Mutating a nanobody against a bacterial anti-sigma factor

The target, an anti-sigma factor from Pseudomonadota: MSKNAIALEVSQDEALVLFEWLAELDSNNSGPADGSAEQKVLWKLEGQLERLLVEPLESDYQQLVEEARRNVLATS

The starting nanobody: QVQLQESGGGLVQAGDSLRLSCAASGRISSIKFMGWFRQAPGKEREFVAGIFWRSGITHYADFVKGRFTISRDNVKNTVYLQMNSLKPEDTAVYYCAANGHPYGLLKPEGYDYWGQGTQVTVSS

The site was largely helical, with acidic target residues D26, E46 and E50 and a nonpolar stretch at P56, L57 and Y61. All structures and binding effects here were computed, not measured. Residues are numbered sequentially along each chain, not by an antibody scheme. Each mutant was made from, and compared with, the best design so far, called the template. Mutations always refer to the nanobody.

The first mutant was F52→I + L105→E. F52 in CDR2 had rested on target E50, while L105 in CDR3 lay against target P56 and L57. The pair was predicted to impair binding severely. No reliable complex emerged, though a charge beside that nonpolar patch was a plausible liability.

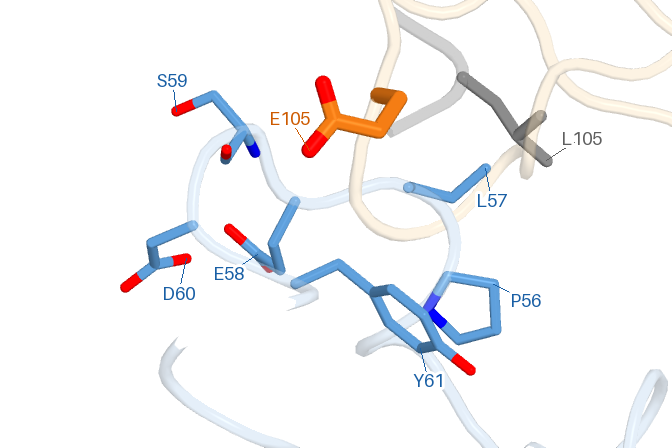
L105→E, overlaid on the template's pose near target P56 and L57, with the old side chain gray, the new one orange and target residues blue. Each close-up shows one of several predicted models, with close polar atoms joined by dashes; the text counts only contacts that most of the models share.

In P102→L + Y103→S, the CDR3 proline had only grazed target Q62, and the tyrosine had leaned on Y61. Predicted binding was essentially unchanged. L102 reached target F19 and Y61 while S103 made little contact, so gain and loss may have cancelled.

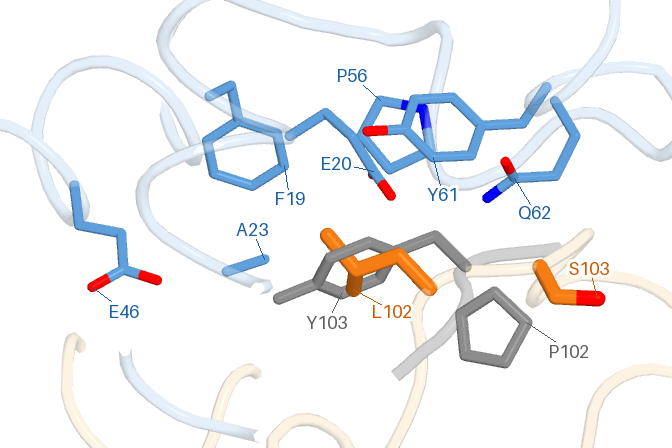
P102→L + Y103→S near target F19, Y61 and Q62.

I57→L + L105→Y altered a CDR2 contact with target R51 and the CDR3 contact with P56 and L57. By the model, this mutant was about as likely to bind as the template. The new leucine made only faint contact, but Y105 kept its predecessor's packing and backbone hydrogen bond, suggesting room for a ring.

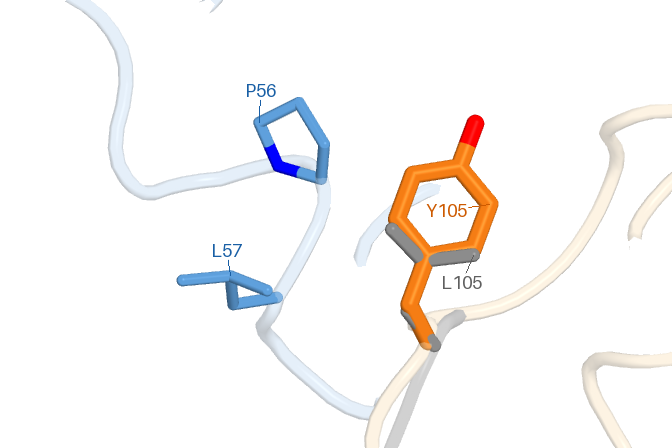
L105→Y beside target P56 and L57.

P102→Y + Y103→W returned to the residues facing target Q62 and Y61. It was predicted to improve binding greatly and became the template. The pose shifted, and Y102 nestled among target F19, A23, P56 and Y61, hydrogen-bonding to E46 and E50, while W103 covered Y61 and Q62. A hydroxyl-tipped ring seemed well suited to this partly nonpolar, partly acidic pocket, although neither mutation was tested alone.

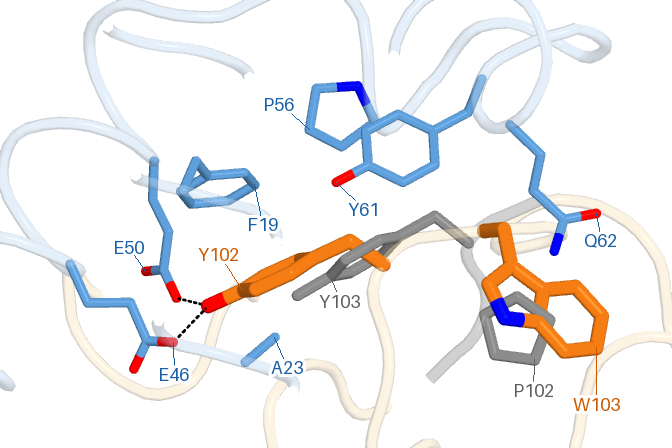
P102→Y + Y103→W among target F19, E46, E50, Y61 and Q62, with the old binder overlaid on the new pose.

Next came S29→N + N99→G. S29 in CDR1 had touched target W43, and N99 in CDR3 had no lasting contact. The mutant was more likely to bind, by the model, and both mutations were carried forward. The longer asparagine stayed on W43 and added a hydrogen bond to target D34. G99 made no steady contact but may have relaxed CDR3, where L105 and L106 now formed backbone hydrogen bonds with target P56 and L57.

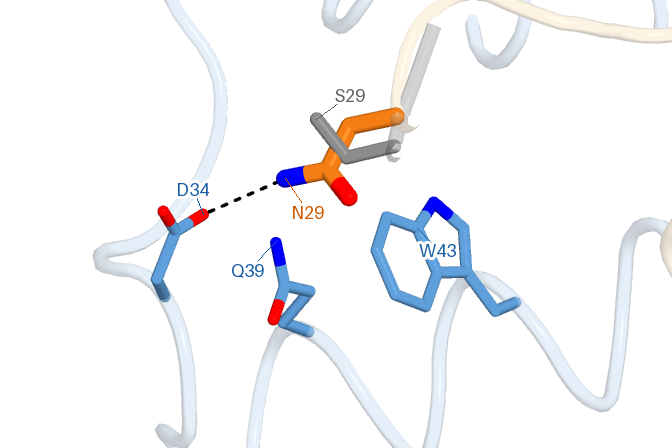
S29→N near target D34 and W43.

In H101→T + W103→R, the histidine had brushed target S27, and the tryptophan had covered Y61 and Q62. The model judged binding much less likely. T101 found no steady partner and R103 kept only Q62, so lost aromatic packing on Y61 was a possible cause.

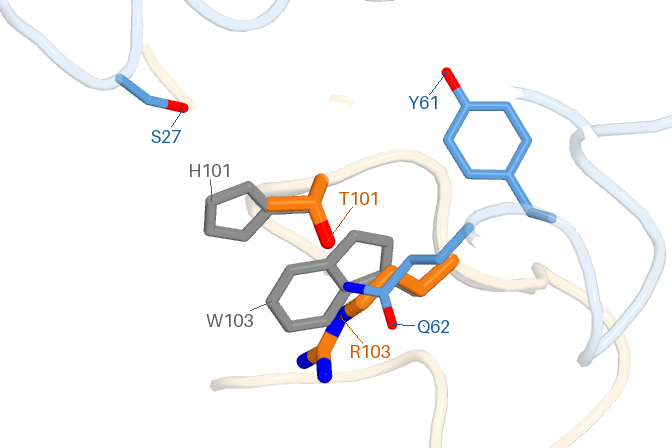
H101→T + W103→R near target S27, Y61 and Q62.

K32→M + R54→L replaced basic residues in CDR1 and CDR2, each salt-bridged to target D26 and E46. A large impairment of binding was predicted. Both new side chains still touched the target, but being neutral they could not offset its clustered negative charge, which probably mattered.

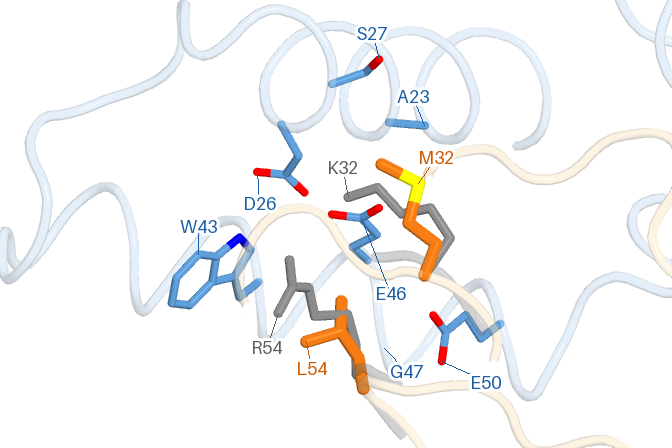
K32→M + R54→L near target D26, W43, E46 and E50.

N29→R + W103→R changed the residues contacting target D34 and W43 at one site and Y61 and Q62 at the other. This mutant was far less likely to bind, by the model. R29 formed a salt bridge with D34 but left W43, and R103 only skimmed the surface. Added positive charge apparently could not replace close packing.

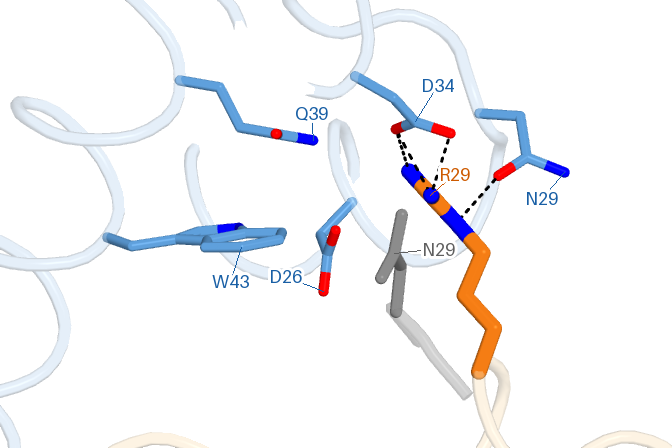
N29→R near target D34 and W43.

Before F33→Y + I57→Y, F33 in CDR1 had scarcely reached target P56, and I57 had rested on R51. The mutations were predicted to impair binding, so the template stayed. The tyrosines contacted target L57 and R51 respectively, but CDR3 lost its backbone bonds to P56 and L57, perhaps displaced by the added bulk.

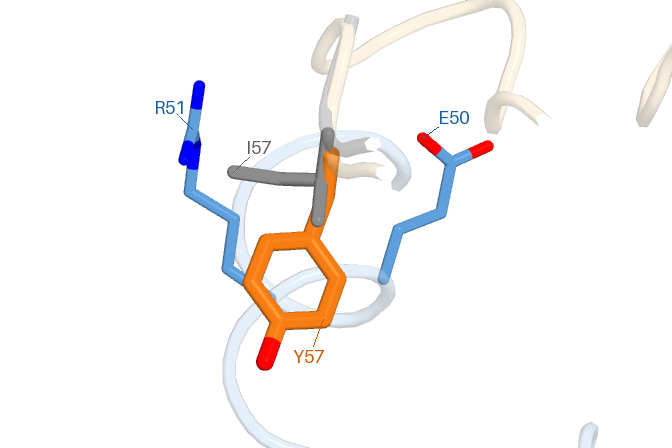
I57→Y beside target E50 and R51.

R27→S + F52→L replaced a CDR1 arginine hydrogen-bonded to the backbone of target D26 and S27, and a ring spanning E50, P56 and L57. Predicted binding fell sharply. The serine made no stable contact, L52 retained only E50, and the same CDR3 backbone bonds disappeared. Both replacements were probably too small to bridge the gaps.

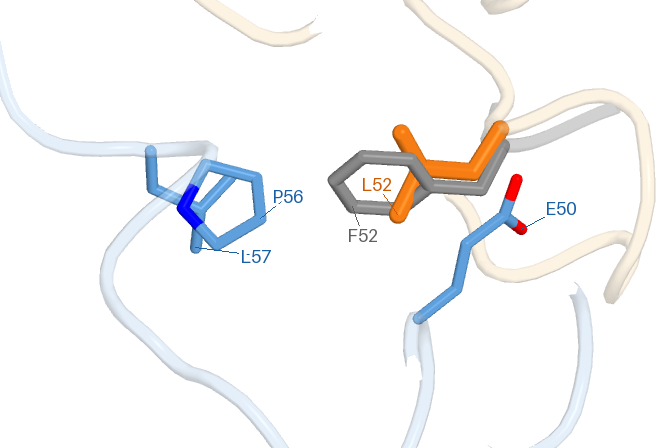
F52→L near target E50, P56 and L57.

In N29→G + S55→G, the asparagine had engaged target D34 and W43. The CDR2 serine had sat against target G47, E50 and R51, hydrogen-bonding to E50. Binding became much less likely, by the model. G29 hardly met the target, G55 kept only a backbone bond to E50, and the nanobody's R54 lost its salt bridges. The small polar side chains may have held these loops in register.

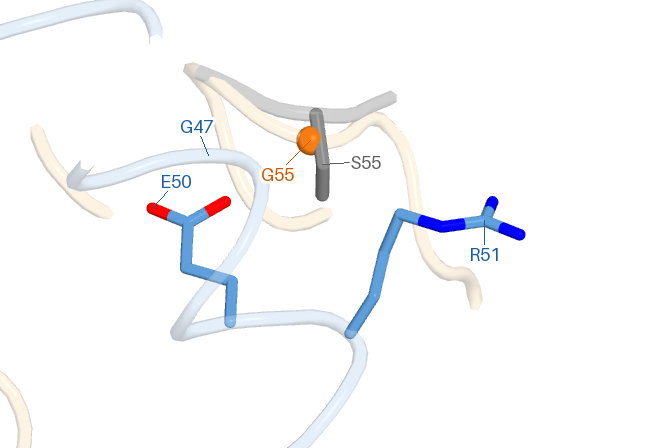
S55→G beside target G47, E50 and R51.

R27→H + H101→Y changed the arginine that reached the target backbone and the histidine at the edge of target S27. It was predicted to impair binding strongly. Y101 settled against S27, but H27 merely brushed target N29, presumably lacking arginine's reach.

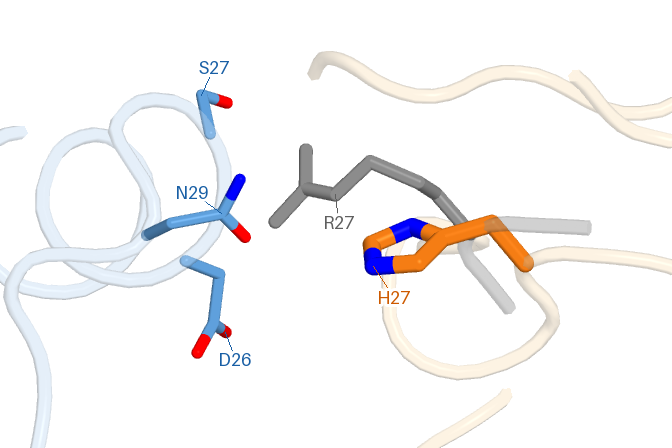
R27→H near target D26, S27 and N29.

S55→L + W103→N altered the serine bonded to target E50 and the tryptophan on Y61 and Q62. The model found this mutant far less likely to bind and gave no dependable pose. Leucine may have crowded the target helix, while asparagine offered little packing surface.

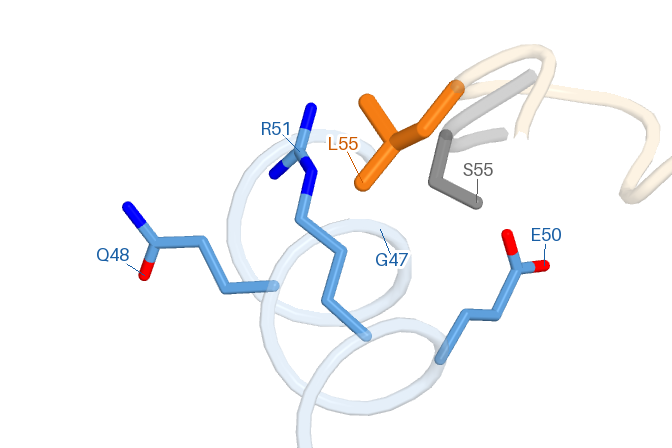
S55→L, overlaid on the template's pose near target G47, E50 and R51.

S55→F + L106→K changed the same serine and a CDR3 leucine that had packed and backbone-bonded with target L57. Predicted binding was severely impaired. With no trustworthy complex, the cause was uncertain, but bulk against target G47 or charge beside L57 could have contributed.

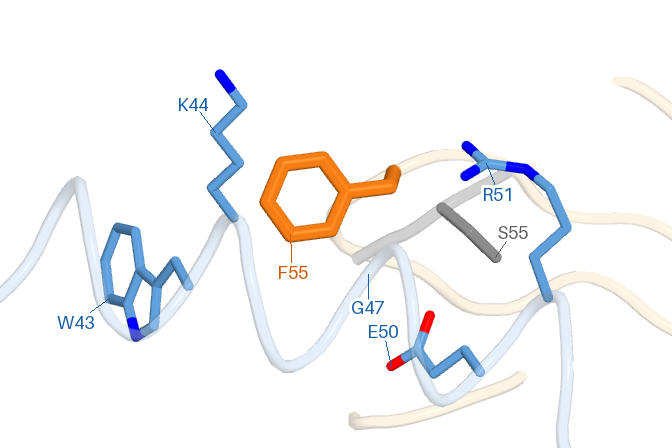
S55→F near target G47, E50 and R51.

W53→R + K107→Y involved peripheral residues, W53 in CDR2 just touching target E50 and K107 in CDR3 grazing E58 and S59. The pair was predicted to improve binding and gave a new template. Y107 lay against E58 and S59, and the nanobody's G104 gained a backbone bond to target P56. The ring may have steadied CDR3, though R53, still marginal, could have helped by adding charge near the acidic surface.

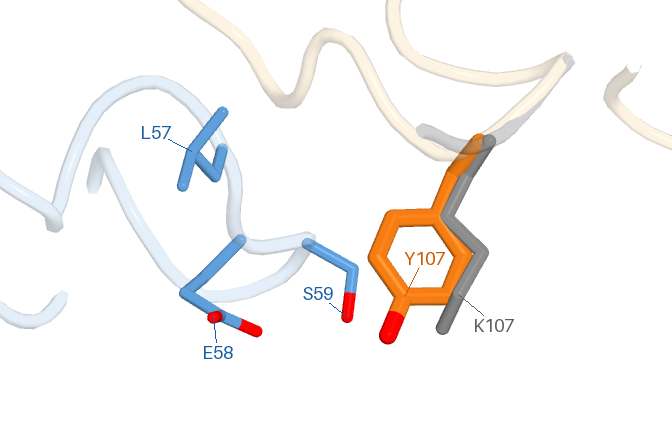
K107→Y beside target L57, E58 and S59.

R27→M + Y102→H replaced the arginine bonded to the backbone of target D26 and the tyrosine in the F19 pocket. By the model, binding was much less likely. Methionine made only slight contact with target S27, and histidine with E20 and Y61. Losing both sets of hydrogen bonds and the pocket packing was the likely reason.

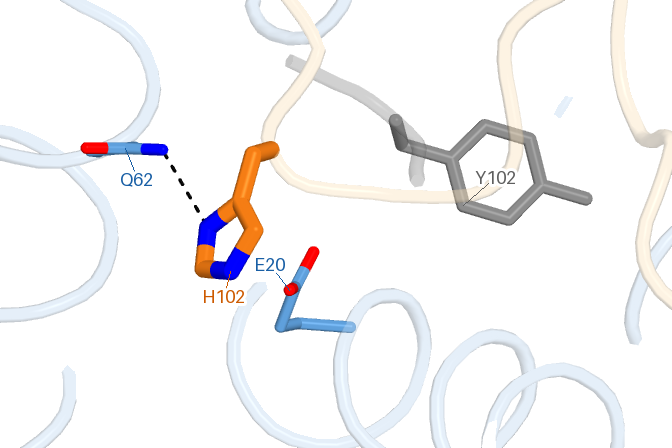
Y102→H near target E20 and Q62, with the old binder overlaid on the new pose.

The best design therefore carried S29→N + W53→R + N99→G + P102→Y + Y103→W + K107→Y. It had a confidently modelled interface and was predicted to bind far better than the starting nanobody.

Its sequence: QVQLQESGGGLVQAGDSLRLSCAASGRINSIKFMGWFRQAPGKEREFVAGIFRRSGITHYADFVKGRFTISRDNVKNTVYLQMNSLKPEDTAVYYCAAGGHYWGLLYPEGYDYWGQGTQVTVSS

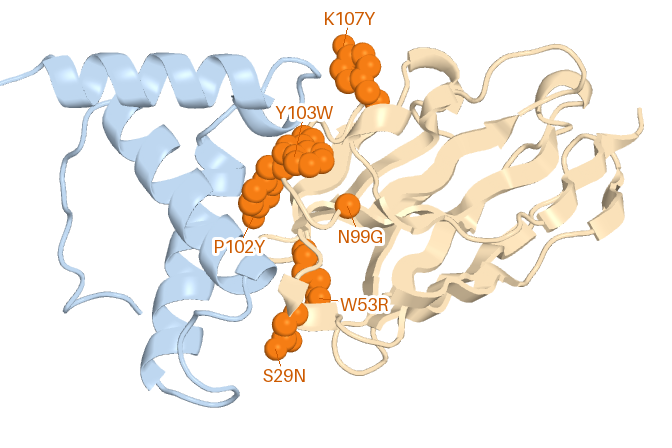
The final complex, with the target pale blue, the nanobody pale orange and the mutated side chains as orange spheres.

Because mutations came in pairs, individual preferences remained inferences. The predictions favored an aromatic CDR3, with Y102 reaching through the target's F19 pocket to E46 and E50, W103 on Y61 and Q62, and Y107 on E58 and S59. They also favored backbone pairing of nanobody residues 104 to 106 with target P56 and L57, flanked by F52 and uncharged side chains at 105 and 106.

Around the target's acidic residues, the model preferred nanobody R27, K32 and R54, with asparagine at 29 facing target D34 and W43, and a small hydroxyl-bearing serine at 55 facing G47 and E50. The predictions argued against removing those basic residues, shrinking F52 or Y102, putting arginine at 103, or replacing S55 with either glycine or a bulky side chain.